A phenylalanine on a β-strand sits at the center of this site on UU111, an uncharacterized protein from Ureaplasma parvum serovar 3. A 76-residue minibinder pairs with that strand and gathers several side chains around the ring.

Target sequence: MNYKYSAEEKQIIYNYILREYGQVDHIIFLSNEHIRVPIEYDILVIKKQNLQILMTFGLGAFKSHNHEENTQERAEIFLELPVDWDFNKHENMWPVHFLINIVKYSYSNHLTLKWLQTFINPSYFNKSNKIAGFLDLSWYGENSLECKINNDFFVSFYQILIIDDEELFYAKTNGIRALSKFFDDGKSRIVDLNRKSFVK

Starting binder: MRARVERIGSSDRWTVYEPSDDDDEEEVVLRPLLLDGFLIVRPSPTFNAWFDAERSPDGREVELRSSDGRVFRIEL

Predicted structure:
């Protein structure tokens, strides 16, 4: 792996995650066979009272280029899952694969990990038409929206919101920002493959 | 520093214990699970650290080095 946080960077970012997101319940270690990109990261599970957070830890070692603004972006990305999500079951591992696939897709297609970036999930899992997602601003980070290591090194945190094909088409027509407003109730931000489409 | 690893039944799960310099002290528990090729580790609630993981050359062990300097070896 070519991109990796230093021990000092890990400590700062991990402390930020504990402060702004919560206690780490367990850690899912990834092998080279899973990752298949030159980025060393693992996945943290943070258990909260009413939900669980599934977050990359190490992805921000890679700077994605924002061609439109000619800037560099470092980010961790996360999903919110129901509080009772049980990672001891094979059928419940698809969100882990979803995160890994998003990282691979973004790296391979030279995508910027930034607010409102959209993704297509190349893997179809179960009979859901929830085939895509986009990055939204985190509702965490009350003290700081970014983890700053120094003036030239800061890591943003984005929530992935999973969407269906109709919502993806709506976003292409009306703008992704218009779609993002449907998620302002908070509850819709928690992954639910059975969620009814916001649009027809 | 070496962690004691204890297999849970006949499964591929283990309980990982931190070695103690004191015979009376209870060791830190890490609960490993291998699922879909992922190593999933659930440390005890009081063990709040990040880890570096390294697989042995023969692929039979994972060495976890915690942020507080402890080393755990988990048999796969």
């Amino acid at each position: 792996m070519n991109y990796k946080y230093s021990a000092e960077e890990k400590q700062i970012i991990y402390n930020y995650i504990l402060r702004e997101y919560g206690q780490v319940d367990h850690i899912i270690f990834l092998s080279n066979e899973h990752i298949r990109v030159p980025i060393e990261y693992d996945i943290l599970v943070i258990k909260k009272q009413n939900l669980q957070i599934l977050m990359t830890f190490g992805l921000g070692a890679f700077k994605s280029h924002n061609h439109e603004e000619n800037t560099q972006e470092r980010a961790e990305i996360f999903l919110e899952l129901p509080v009772d999500w049980d990672f001891n079951k094979h059928e419940n591992m698809w969100p882990v694969h979803f995160l890994i696939n998003i990282v691979k897709y973004s790296y391979s297609n030279h995508l910027t990990l930034k607010w409102l970036q959209t993704f297509i999930n190349p893997s179809y899992f179960n009979k859901s038409n929830k085939i895509a997602g986009f990055l939204d601003l985190s509702w965490y980070g009350e003290n700081s929206l970014e983890c700053k290591i120094n003036n030239d090194f800061f890591v943003s945190f984005y929530q992935i919101l999973i969407i269906d094909d109709e919502e993806l088409f709506y976003a292409k027509t009306n703008g992704i920002r218009a779609l993002s407003k449907f998620f302002d109730d908070g509850k819709s931000r928690i992954v639910d493959l059975n969620r009814k489409s916001f649009v027809k | 520093m070496r962690a004691r690893v204890e297999r849970i039944g006949s499964s591929d799960r283990w309980t990982v214990y931190e070695p103690s310099d004191d015979d009376d002290e209870e060791e830190v528990v890490l609960r490993p699970l291998l699922l879909d090729g992922f190593l999933i580790v659930r440390p005890s609630p009081t063990f709040n650290a990040w880890f570096d993981a390294e697989r042995s050359p023969d692929g039979r062990e994972v060495e976890l080095r915690s942020s507080d300097g402890r080393v755990f070896r988990i048999e796969l």

All structures here are computer models, and every effect on binding is predicted from them, not measured.

The central phenylalanine is target F29. On the binder's fourth strand, L39 and V41 make backbone hydrogen bonds with target F29 and I27, while F38 occupies a largely hydrophobic pocket. Binder L35 rests against target N88, K89, H90 and M93, and binder W50 lies on the target helix carrying K10, Q11 and Y14. Each step edits the baseline, the best design so far, and its edits carry forward only if the result improves on it.

## Step 1: L33A, A49L, W50P

Combining L33A in the third strand with the loop edits A49L and W50P puts the design far behind in the prediction. In the baseline, binder L33 touches target N88, the A49 backbone bonds to target Y14, and W50 covers the helix. The variant cannot be placed reliably, so its contacts offer no explanation.

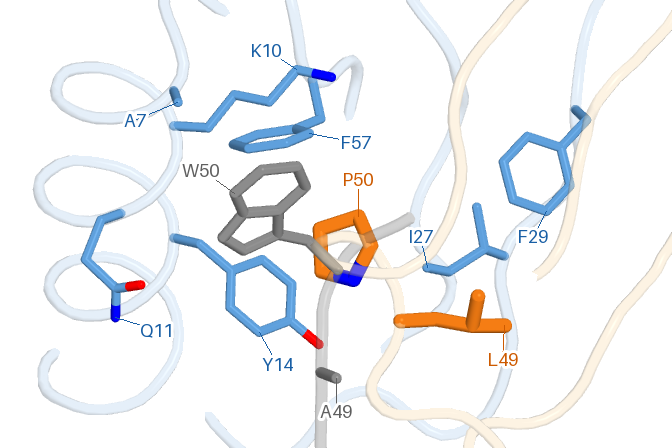
Binder edits W50P and A49L, with old side chains in gray and new ones in orange, near target K10, Q11 and Y14 in blue. In every panel, a dashed line is a polar contact in that particular model; only those that persist from model to model count as bonds in the text.

## Step 2: G37N

The loop edit G37N leaves predicted affinity about the same. Glycine only grazes target H34, whereas asparagine hydrogen-bonds to target E33. A surface hydrogen bond often just replaces one with water, which may be why nothing is gained.

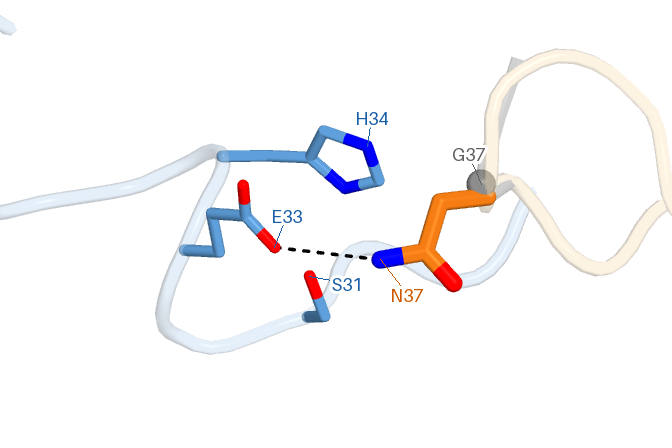
Binder G37N beside target S31, E33 and H34.

## Step 3: P43L

With P43L, in the fourth strand, the binder is predicted to bind more tightly. Proline hardly reaches target D25 and H26; leucine packs against target I27 and makes a backbone hydrogen bond with D25. Proline has no amide hydrogen to donate, so replacing it plausibly extends the strand pairing. L43 joins the baseline.

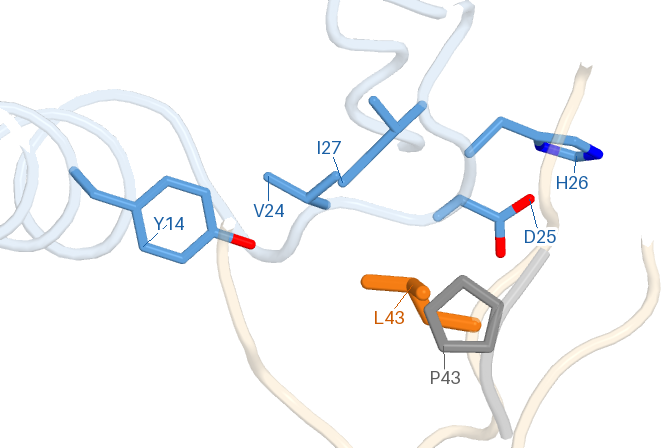
Binder P43L alongside target V24, D25, H26 and I27.

## Step 4: F51L, D52T, R55K

Together, the fifth-strand edits F51L, D52T and R55K are expected to enhance affinity. L51 meets target I27 and F29, as phenylalanine does. T52 gives up the aspartate's salt bridge to target K10, and K55 loses the arginine's faint touch on target S31. The bond from binder A49 to target Y14 also disappears. These contacts do not explain the gain, and no edit can be credited alone. All three enter the baseline.

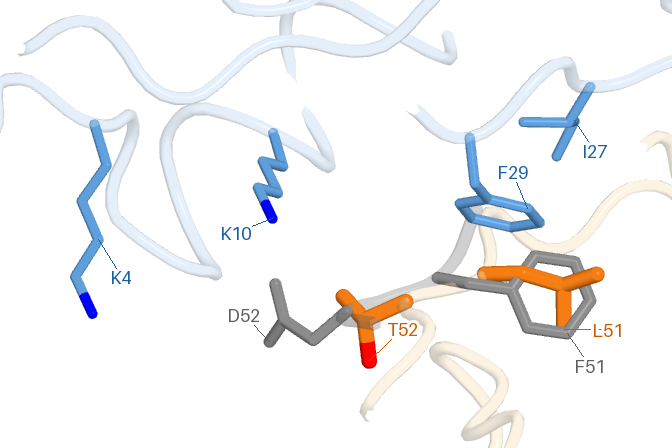
Binder F51L and D52T with target K10, I27 and F29.

## Step 5: G37Q, W50Y, T52M

The set G37Q, W50Y and T52M is predicted to destabilize the complex greatly. Binder positions 37 and 52 stay marginal to the interface. Y50 still lies on target K10, Q11 and Y14, but exchanges the tryptophan's hydrogen bond to Q11 for one to the backbone of target A7. That shift may contribute, though it seems small for such a loss.

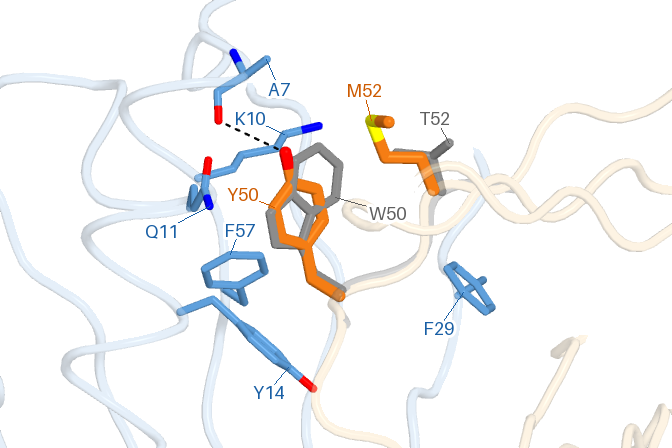
Binder W50Y and T52M near target A7, K10, Q11, Y14 and F29.

## Step 6: L35H, I40W, T46Y

A variant with L35H, I40W and T46Y comes out about level in the prediction. H35 loses the leucine's packing against target K89, H90 and M93 but bonds to the backbone of F87. On the pairing strand, W40 keeps the isoleucine's partners and adds target F87, while loop position 46 remains peripheral. Gains and losses may cancel.

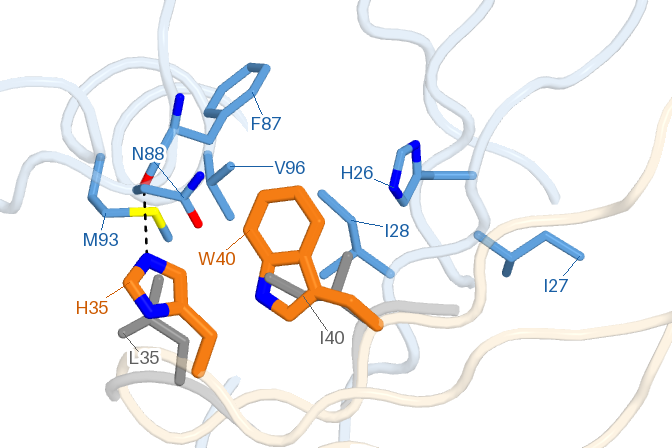
Binder I40W and L35H among target H26, I28, F87, N88 and M93.

## Step 7: I8E, L43P, L51F, T52D

With I8E, L43P, L51F and T52D, the design is predicted to bind more weakly. Loop position 8 has no lasting target contact, and F51 keeps the leucine's partners. D52 regains the salt bridge to target K10, but P43 loses the backbone bond to target D25. Given step 3, proline is a likely contributor.

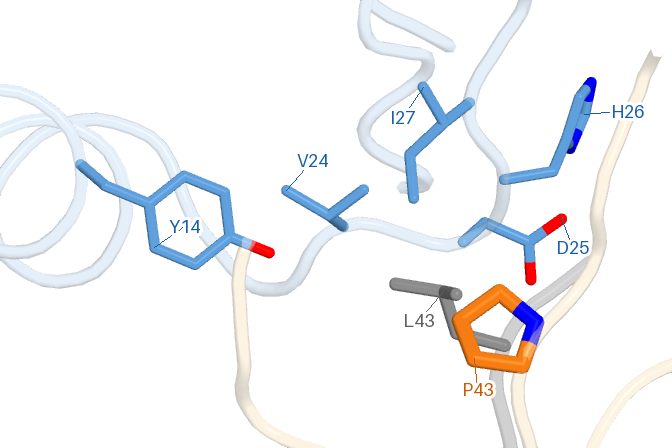
Binder L43P next to target V24, D25 and I27.

## Step 8: R13N, D36S, R42Y, A53D

Making R13N, D36S, R42Y and A53D at once is expected to reduce affinity sharply. In the baseline, binder R13 brushes target N88, D36 leans on target H90, R42 pairs with target D25, and A53 sits against target F29. No dependable model of the new complex emerges. Burying a charge against F29 could be costly, but A53D is not tested alone.

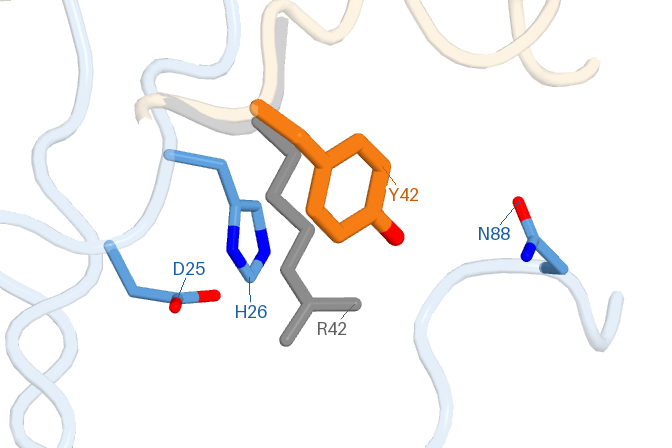
Binder R42Y with target D25, H26 and N88.

## Step 9: R42Y

On its own, R42Y comes out behind in the prediction. This pairing-strand position keeps its contact with target H26 but trades the salt bridge to D25 for a hydrogen bond to N88. Binder I40 also loses touch with target M93. In this baseline, the new bond apparently does not repay those losses.

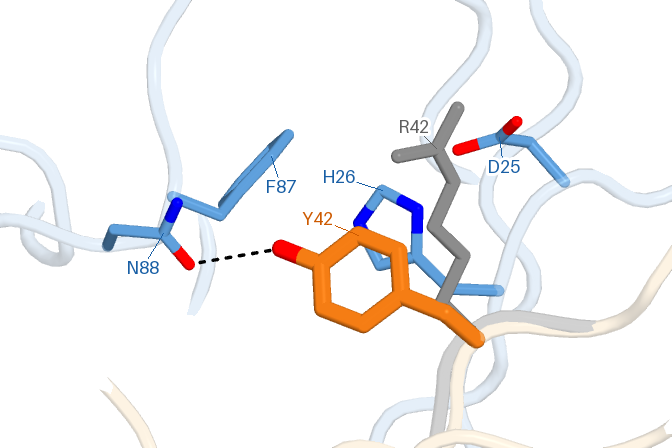
Binder R42Y near target D25, H26, F87 and N88.

## Step 10: S10N, R42Y, T46S, W50V

The combination S10N, R42Y, T46S and W50V is predicted to stabilize the complex slightly. Loop residues N10 and S46 make no steady target contact, and Y42 again bonds to target N88. The compact V50 still covers target K10, Q11 and Y14; it cannot hydrogen-bond to Q11 as tryptophan does, but binder S67 now takes that role. The other edits seem to offset the cost of R42Y, though none is isolated. All four pass into the baseline.

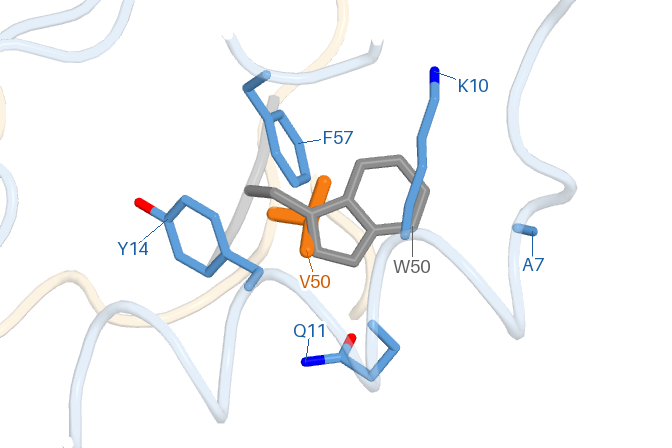
Binder W50V facing target A7, K10, Q11 and Y14.

## Step 11: Y42R

Restoring arginine with Y42R makes little difference to predicted binding. R42 touches target H26 and loses the bond to N88, without recovering the salt bridge to D25. Arginine's advantage in step 9 may therefore depend on surroundings that let the bridge form. The baseline keeps Y42.

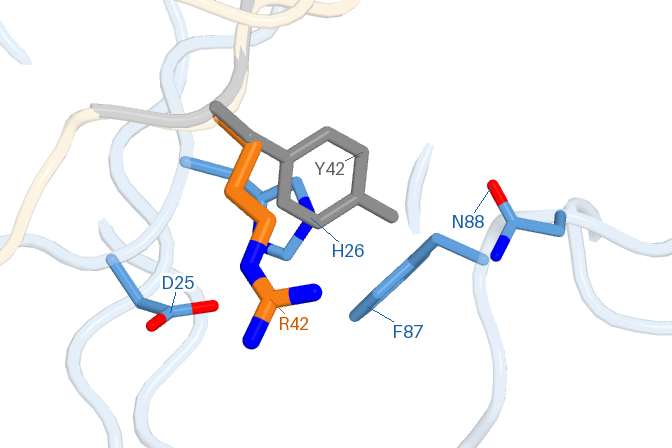
Binder Y42R beside target D25, H26 and N88.

## Step 12: F38Y

Affinity is expected to stay much the same with F38Y. Either ring fills the pocket formed by target I28, L30, H34, M93, V96, H97 and I100. Tyrosine adds a hydrogen bond to H97, which may only repay the cost of taking its hydroxyl out of water.

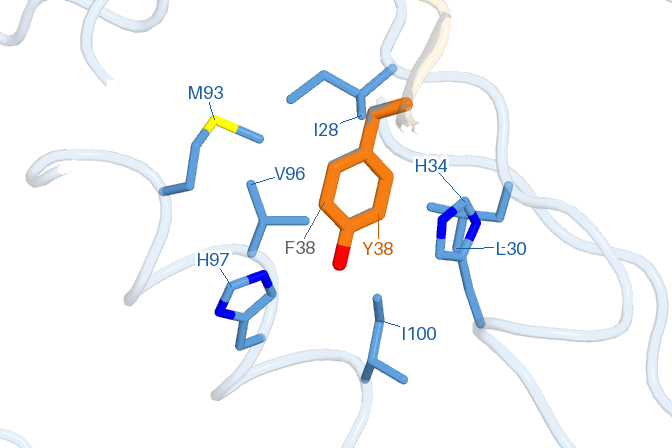
Binder F38Y among target I28, L30, H34, M93 and H97.

## Step 13: E61S

The sixth-strand edit E61S is predicted to destabilize the complex. Neither side chain holds a contact with the target. Elsewhere, binder L35, D36 and Y42 lose contacts with target M93, H90 and N88, respectively. The effect may be indirect, but its route is unclear.

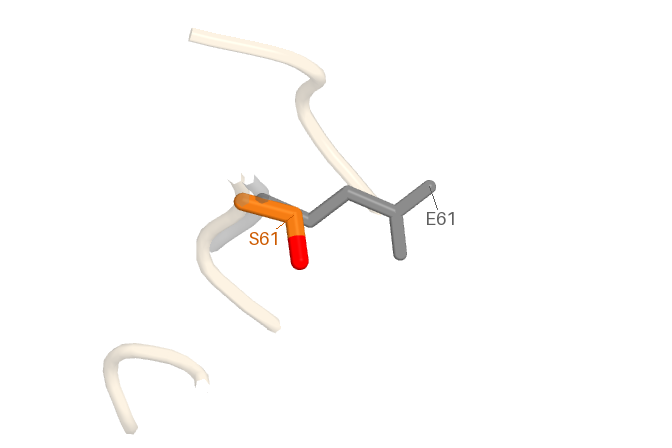
Binder E61S, with no target residue close enough to be drawn.

## Step 14: L35K, L43P, V50P

After L35K, L43P and V50P, the binder is predicted to bind far more weakly. K35 bonds to the backbone of target N88 but leaves K89 and M93, and P43 forfeits the backbone bond to target D25. P50 still lies on the helix. Lost hydrophobic packing and shorter strand pairing are plausible causes.

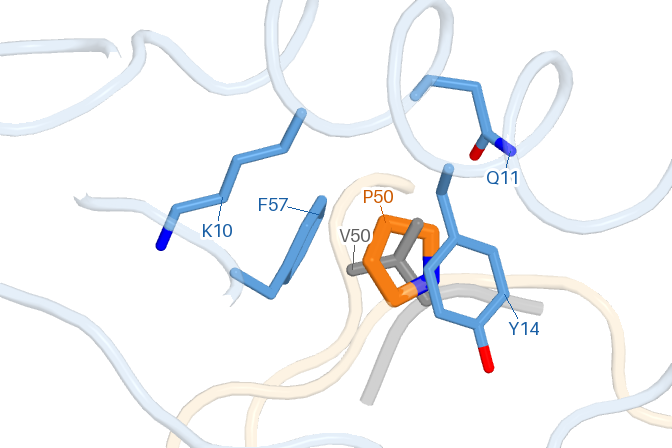
Binder V50P with target K10, Q11, Y14 and F57.

## Step 15: L35K, Y42F, L43P, E75P

The variant carrying L35K, Y42F, L43P and E75P comes out far behind in the prediction. K35 and P43 repeat their losses from step 14. F42 lacks the hydroxyl that bonds to target N88, and P75, though away from the interface, could disturb the seventh strand. The shared edits cast suspicion on L35K and L43P without separating them.

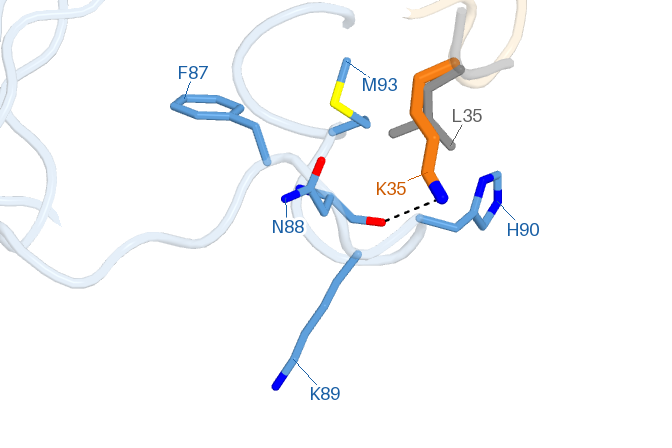
Binder L35K near target N88, K89, H90 and M93.

## Step 16: L35T, L39Y, Y42S, V50E

Taken together, L35T, L39Y, Y42S and V50E are expected to reduce affinity severely. The replaced residues span the interface: binder L35 meets target M93, L39 meets F29, Y42 meets H26, and V50 meets Y14. The variant's placement is too uncertain to read new contacts, so the cause stays unresolved.

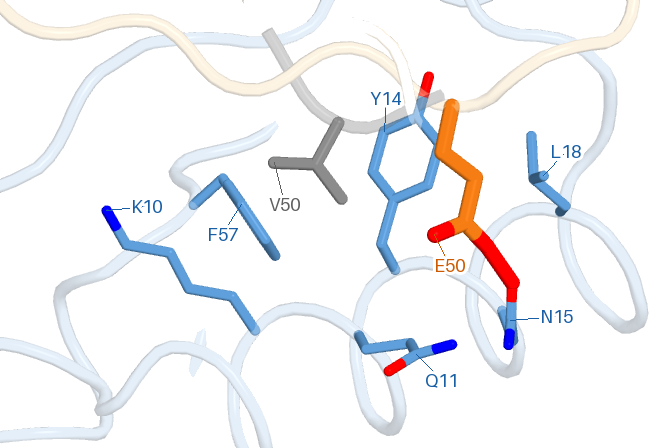
Binder V50E near target K10, Q11, Y14 and L18.

## What this target wants

The best design is that of step 10, which comes out far ahead of the start in the prediction. It carries S10N, R42Y, P43L, T46S, W50V, F51L, D52T and R55K.

Final binder: MRARVERIGNSDRWTVYEPSDDDDEEEVVLRPLLLDGFLIVYLSPSFNAVLTAEKSPDGREVELRSSDGRVFRIEL

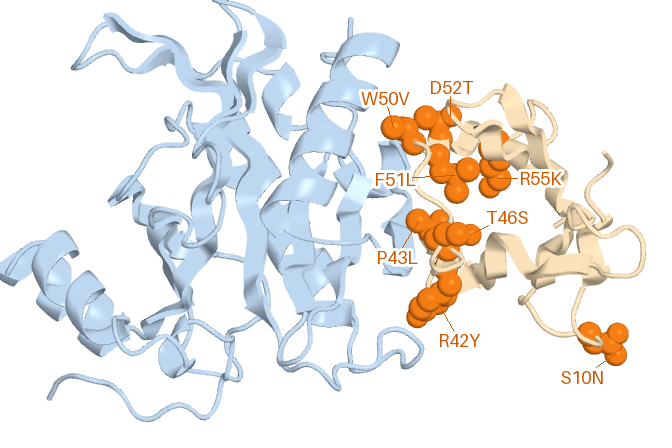
The whole final complex, with the target in pale blue, the binder in pale orange and side chains that differ from the start as orange spheres.

The predictions favor a binder strand that pairs through L39, V41 and L43 with target F29, I27 and D25. Leucine over proline at binder position 43 is the best-supported choice. Around that strand, the favored designs use hydrophobic side chains: phenylalanine or tyrosine at 38 in the pocket, L35 and I40 against target M93, and L51 and A53 against target F29. Valine at binder position 50 suffices to cover the helix, while the choice of arginine or tyrosine at 42 depends on the rest of the design.

The predictions argue against proline at 43 and serine in place of E61. Less certainly, since these edits come only in groups, they disfavor lysine at 35, aspartate at 53, and proline, tyrosine or glutamate at 50. An added side-chain hydrogen bond is not by itself enough to improve predicted affinity.